# Nanobody substitutions against a Daphnia nucleoplasmin-like protein

The site on this nucleoplasmin-like domain-containing protein from Daphnia mixed nonpolar side chains with charges and exposed backbone groups, spread over strands and loops. A binder had to cover the nonpolar surface without leaving buried polar groups unpaired. All structures and outcomes here were computed, and none was tested experimentally.

Target: MSFAVVIRCDGESHYTKPLGASVHISKAYLEISEPLKDGETITLLRNKPSLGGGVTCARFNKNRDEVSLDLTFPVEKKYTLFVGANDHPSARIHLTGSFIVEPSTLSVVRSHMHPLHHH

Starting nanobody: QVQLVETGGGLVQPGGSLKLSCAASGSFSRIWLMGWYRQAPGKQRELVATMDNDGNQISEDSVKGRFTISRDNAKNTVYLQMNSLKPEDTAVYYCNANSNSYDGEDYWGQGTQVTVSS

The predicted pose of the binder on its target:
Amino acid sequence: MSFAVVIRCDGESHYTKPLGASVHISKAYLEISEPLKDGETITLLRNKPSLGGGVTCARFNKNRDEVSLDLTFPVEKKYTLFVGANDHPSARIHLTGSFIVEPSTLSVVRSHMHPLHHH
Amino acid sequence: QVQLVETGGGLVQPGGSLKLSCAASGSFSRIWLMGWYRQAPGKQRELVATMDNDGNQISEDSVKGRFTISRDNAKNTVYLQMNSLKPEDTAVYYCNANSNSYDGEDYWGQGTQVTVSS
Repeated sequence: MSFAVVIRCDGESHYTKPLGASVHISKAYLEISEPLKDGETITLLRNKPSLGGGVTCARFNKNRDEVSLDLTFPVEKKYTLFVGANDHPSARIHLTGSFIVEPSTLSVVRSHMHPLHHH
Repeated sequence: QVQLVETGGGLVQPGGSLKLSCAASGSFSRIWLMGWYRQAPGKQRELVATMDNDGNQISEDSVKGRFTISRDNAKNTVYLQMNSLKPEDTAVYYCNANSNSYDGEDYWGQGTQVTVSS
């Protein structure tokens, strides 16, 4: 299945890959109305923004508005993609790739057992 | 603490339609990702469709064109319009939600039964 999402660079927008699907991201494109200045970057990161950090997946600058990627997110884990601090809140990052919905080990949450979602 | 309540399940004939609804309530910050999963007897739970707060979607191939996910972000409510229902769609349908304030913890509803048979 083809995959396409948009993340705004406004400090709140993000993409969370749901449980039960594997996702492969092959391209990121920056849509921006005001060109980036010399030395200015916009960074796509993965993991949770609440921890104050992340792993860089793509970096954009005045000479680079498109990045080829080879990111694979496996079916059994949830990942979040977000945009680092920047001065272009109306800018958008477009992600494309593919996904596969697969049966998973998502058990019915039991009322008397601790969920096994934390690894 | 987040509580999810599903409604709209029931018994329907093949070719019929149902609309599922799931409202989030309780103590939470923004609910970013909401979606529907289903579990048929003897099978593992599977993703049906998800939608984030920006409208980005993933859906399982077998429901594409028949099921439509939508959200009302102001009400923290997700819907699943199910058309052209088939016996293979018979399952318990579960609502799922995720909020960043809970470090990616998933919240699950108790499920609503959908039965497609004559």

Numbering runs sequentially along each chain rather than following an antibody scheme. Each mutant was made from, and compared with, the best design so far, called the template. All substitutions were in the nanobody.

## 1. L33I+N100L

L33 in CDR1 packed against target T16 and P18, and N100 in CDR3 hydrogen-bonded to target H14. The predicted effect was strongly negative, with no reliable binding pose. Leucine lacks the amide of N100, but the two substitutions could not be separated.

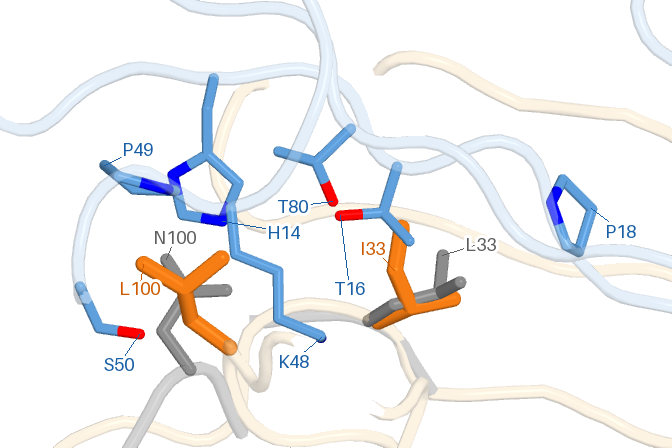
L33I+N100L overlaid on the template's pose near target H14, T16 and P18, with old side chains gray, new ones orange and target residues blue. Throughout, dashed lines are the polar contacts of just the one model drawn; the text goes by what most predictions agree on, which may be fewer bonds.

## 2. W32Q+S59F

W32 lay against target S13 and H14, hydrogen-bonding to the latter, while S59 in CDR2 grazed target M1, F99 and V101. The pair had a large negative predicted effect. The complex could not be modelled confidently, perhaps through loss of the indole or crowding by phenylalanine.

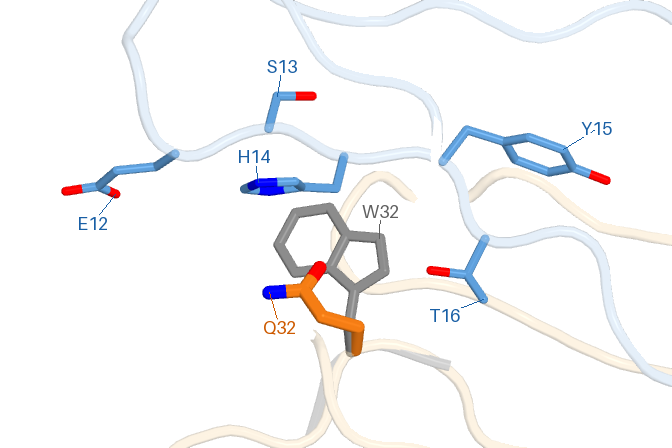
W32Q near target S13 and H14.

## 3. N56D+G104R

N56 touched target V5 and hydrogen-bonded to the V6 backbone; G104 made a backbone hydrogen bond to target K78. The prediction was sharply negative, and no dependable pose emerged. Aspartate cannot donate a side-chain hydrogen bond, and arginine may have been repelled by the lysine.

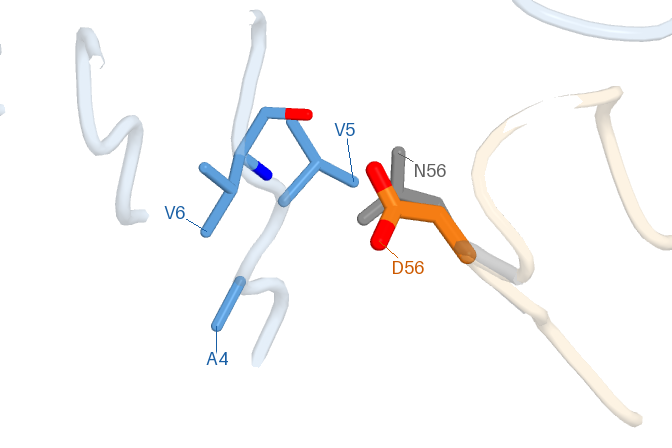
N56D overlaid on the template's pose near target V5 and V6.

## 4. I58P+D106S

I58 packed against target F3, P18 and F99, and D106 formed a salt bridge with target K78. Replacing both had a strongly negative predicted effect, leaving the binding mode uncertain. Proline could have distorted the binder's strand, while serine removed the charge pairing.

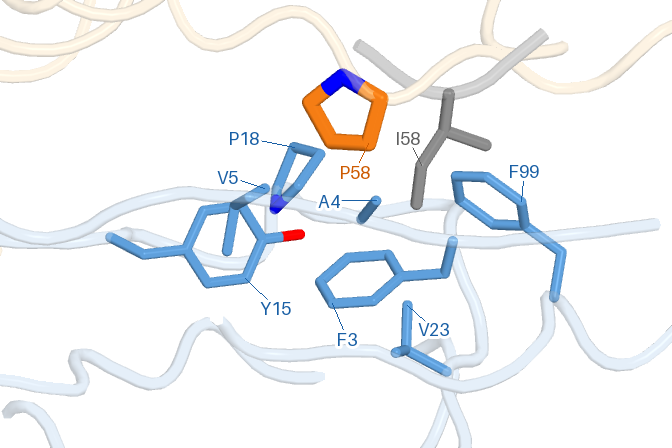
I58P near target F3, P18 and F99.

## 5. R30K+G104E

R30 formed a salt bridge with target E12, and the G104 backbone bonded to target K78. The predicted effect was neutral, and the template stayed. Both interactions survived, probably because lysine kept the positive charge and the bond at 104 needed only the main chain.

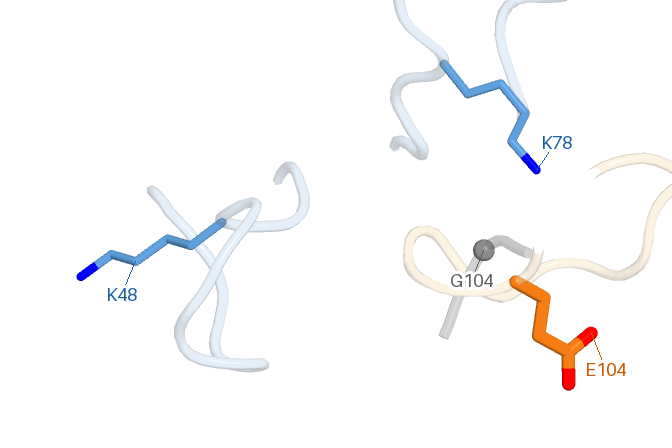
G104E near target K48 and K78.

## 6. D52Y+G104R

D52 in CDR2 only brushed target H14 and Y15, while G104 hydrogen-bonded to target K78. A large negative effect was predicted, without a credible pose. This second setback involving G104R cast suspicion on the added positive charge, although tyrosine might also have been too bulky.

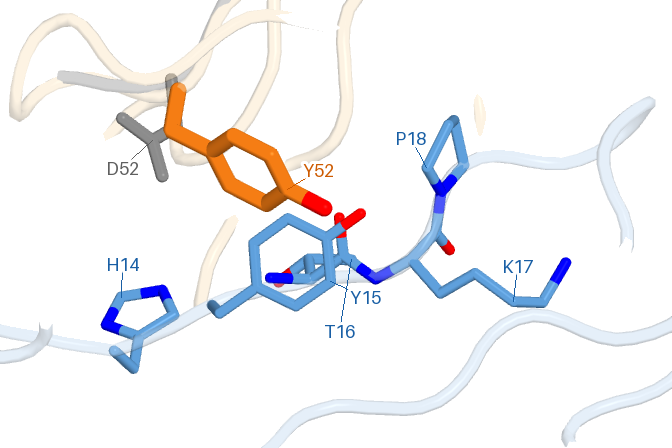
D52Y overlaid on the template's pose near target H14, Y15 and T16.

## 7. G104S+D106E

Both original residues engaged target K78, G104 through its backbone and D106 through a salt bridge. The predicted effect was negative. S104 and N98 hydrogen-bonded to K78, but E106 hardly reached it. The pose shifted, and W32 lost its bond to the target H14 backbone. The longer acid may have fitted the lysine poorly.

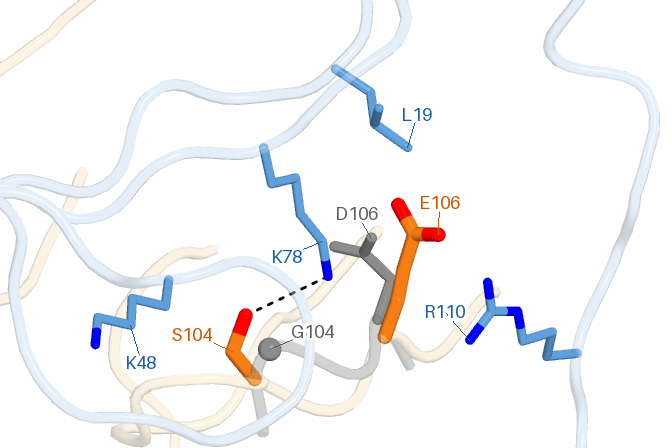
G104S+D106E near target L19 and K78.

## 8. L33I+N98Q

L33 rested on target T16 and P18, and N98 in CDR3 touched only target K78. Here the predicted effect was strongly positive, and the mutant became the template.

I33 kept the leucine's partners. Q98 contacted target P18, L19 and K78 and hydrogen-bonded to the L19 backbone, suggesting that its extra methylene brought the amide within reach. In the shifted pose, framework Q44 and R45 gained hydrogen bonds to target T105 and S104, respectively, while D54 lost its links to target R8 and S13. Neither substitution was isolated, but the presence of I33 here pointed to N100L as the likelier liability in mutant 1.

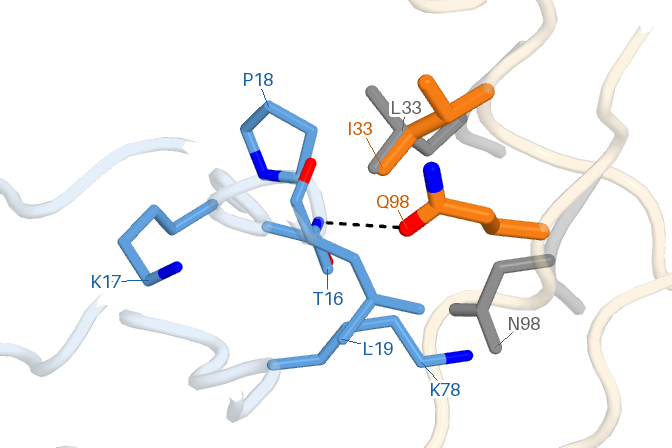
L33I+N98Q near target T16, P18, L19 and K78.

## 9. S101D+Y102P

In CDR3, S101 grazed target N47 and K78, and Y102 lay against target N47, K48, P49 and Y79. The predicted effect was negligible, so neither substitution was kept. D101 gained a backbone hydrogen bond to K78, and P102 packed against N47 and K78 through T80. The new contacts may simply have offset those lost.

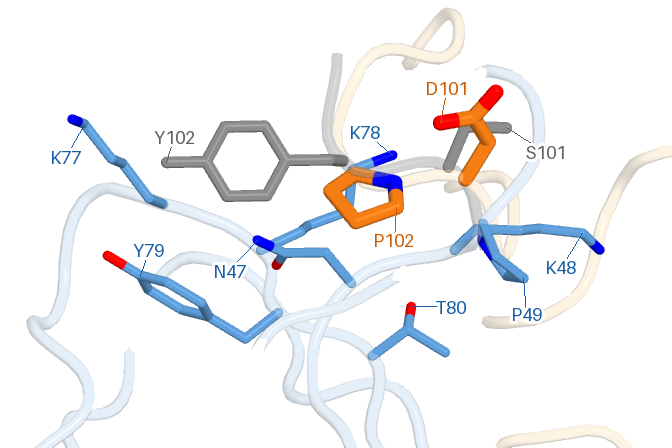
S101D+Y102P near target N47, K78, Y79 and T80.

## 10. W32Y+N100D

W32 packed against target H14, while N100 hydrogen-bonded to H14 and, through its backbone, to target T80. The predicted effect proved heavily negative, with no trustworthy pose. Burying a charge at 100 was one possible cause, and the smaller ring at 32 another.

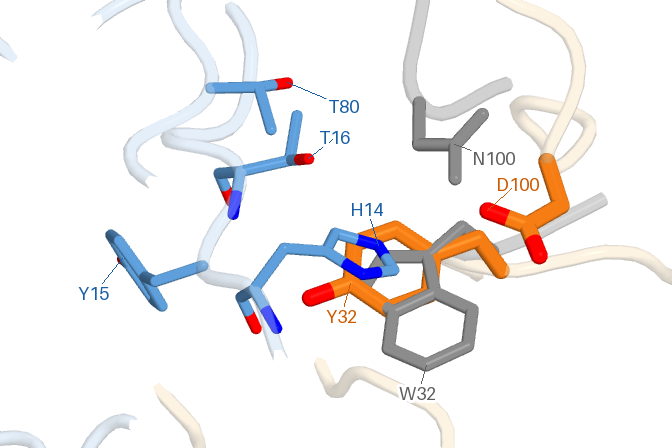
W32Y+N100D overlaid on the template's pose near target H14, T16 and T80.

## 11. N100P+Y102P

N100 bonded to target H14 and T80, and Y102 covered target N47 through P49 and Y79. The two prolines had a positive predicted effect and were carried forward.

P100 gave up H14 but made backbone hydrogen bonds to target T16 and T80, while P102 packed against K78, Y79 and T80. Proline restricts backbone rotation, so the pair may have held CDR3 in a shape suited to these residues. The bond from position 100 to H14 was evidently dispensable in this setting.

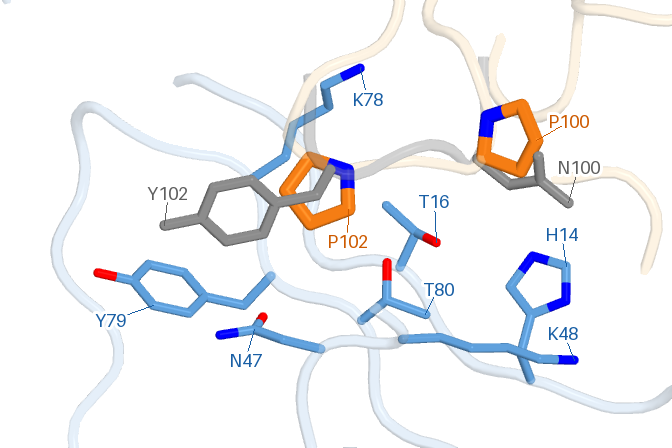
N100P+Y102P near target T16, K78, Y79 and T80.

## 12. W32Y+P102Y

W32 touched target H14, and P102 sat on target K78 through T80. For this pair the prediction was negative. Y32 contacted H14 and T16 and bonded to the H14 backbone, while Y102 moved to target N47 through L51, bonding to the L51 backbone. These gains apparently did not compensate for losing the tryptophan, the proline or both.

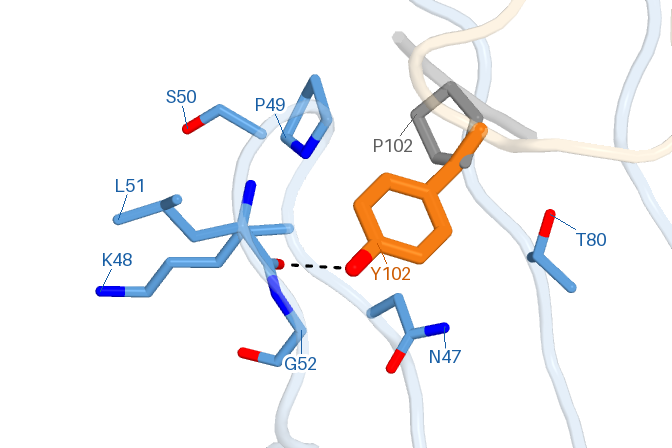
P102Y near target N47, K48, P49, S50 and L51.

## 13. Q98K+P100N

Q98 hydrogen-bonded to the target L19 backbone, and the P100 backbone bonded to target T16 and T80. The predicted effect was large and negative, and the binder could not be placed reliably. Since earlier templates had accommodated N100, lysine beside target K78 was the stronger suspect.

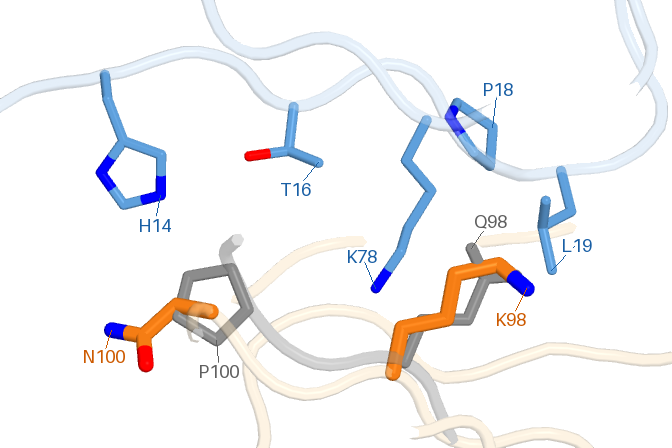
Q98K+P100N overlaid on the template's pose near target T16, L19 and K78.

## 14. P100D+P102Y

P100 bonded to target T16 and T80, while P102 packed against target K78 through T80. Removing both prolines gave a strongly negative prediction and no convincing pose. Tyrosine at 102 had been tolerated before, whereas both mutants carrying D100 lost the pose, implicating the carboxylate.

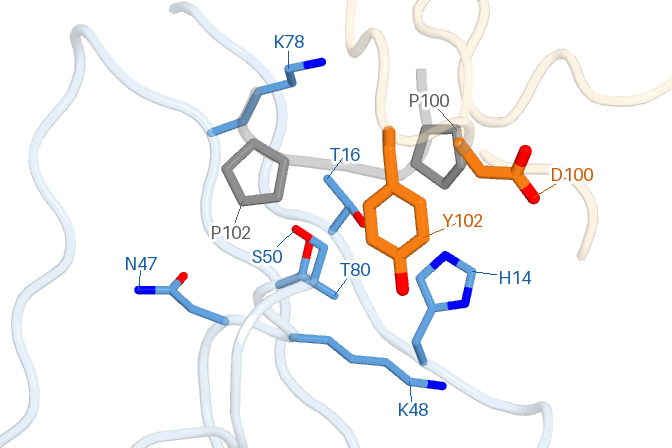
P100D+P102Y overlaid on the template's pose near target T16, K78 and T80.

## 15. I33V+D54T

I33 packed against target T16 and P18, and D54 by now only skimmed target R8, S13 and H14. The predicted effect was severely negative. V33 no longer reached P18, and T54 merely grazed H14. P100 lost its bond to target T16, gaining one to N47. Valine may have been too short, though a contribution from D54T could not be excluded.

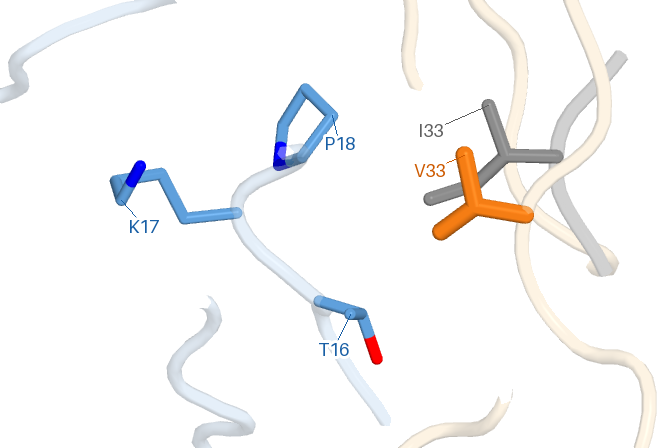
I33V near target T16 and P18.

## 16. I33N+G104P

I33 covered target T16 and P18, whereas G104 had little remaining contact with target K78. A strongly negative effect was predicted. N33 hydrogen-bonded to the T16 backbone, and P104 packed against T16 and K78. The pose shifted, restoring the salt bridge from D54 to target R8, but neither N33 nor Q98 packed against P18. As in mutant 15, uncovering this target proline may have been costly.

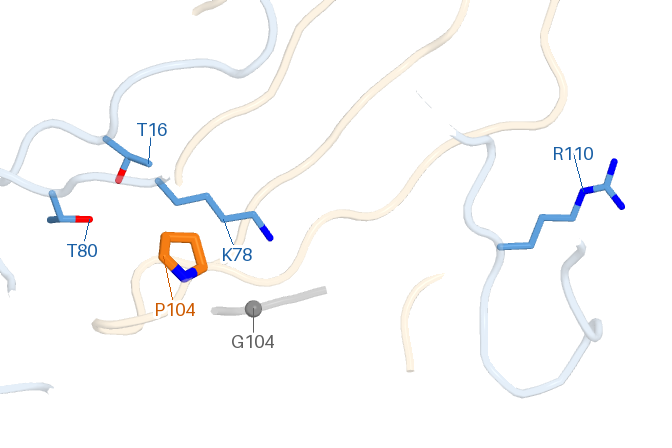
G104P near target T16 and K78.

## 17. W32F+D52S

W32 packed against target H14, and D52 lightly touched target Y15. The predicted effect was strongly negative, with no well-supported pose. Such sparse contacts did not explain the size of the loss.

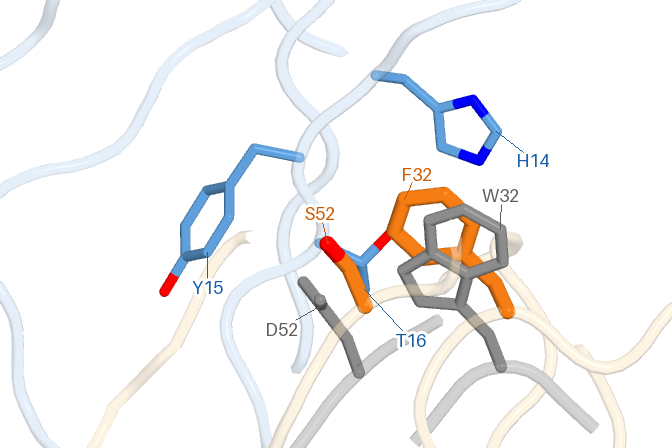
W32F+D52S near target H14, Y15 and T16.

## Best design and preferences of the site

Mutant 11, carrying L33I+N98Q+N100P+Y102P relative to the start, was the best design. It was predicted to be far better than the starting nanobody and had a confidently modelled interface.

Final sequence: QVQLVETGGGLVQPGGSLKLSCAASGSFSRIWIMGWYRQAPGKQRELVATMDNDGNQISEDSVKGRFTISRDNAKNTVYLQMNSLKPEDTAVYYCNAQSPSPDGEDYWGQGTQVTVSS

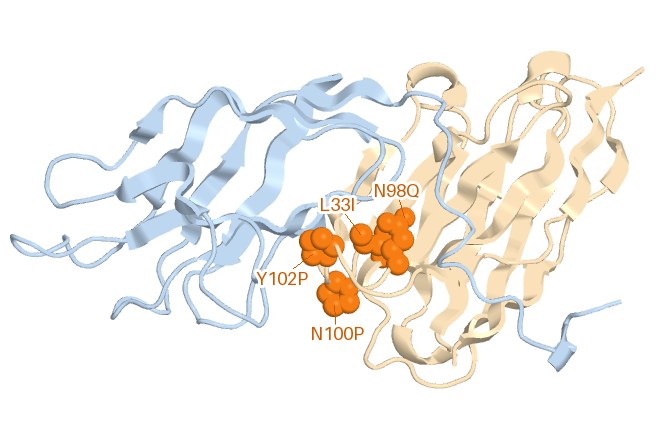
The final complex, with the target pale blue, the binder pale orange and side chains that differ from the start as orange spheres.

The predictions favored close packing around target P18, supplied by binder I33, L47, T50, I58 and Q98. Position 33 appeared to need a nonpolar side chain longer than valine, and glutamine at 98 reached the target L19 backbone. Framework Y37 also bonded to that backbone, while Q44 and R45 held the target loop at S104 and T105.

In CDR3, the predictions favored prolines at 100 and 102, with backbone hydrogen bonds from residues 99 to 101 engaging target T16, K78 and T80, and aspartate at 106 pairing with K78. Tryptophan remained the preferred residue at 32, against target H14.

The predictions disfavored positive charge at 98 or 104 near target K78, leucine or aspartate at 100, and smaller or polar residues at 33. Because every mutant combined two substitutions, these preferences for individual positions remained inferences.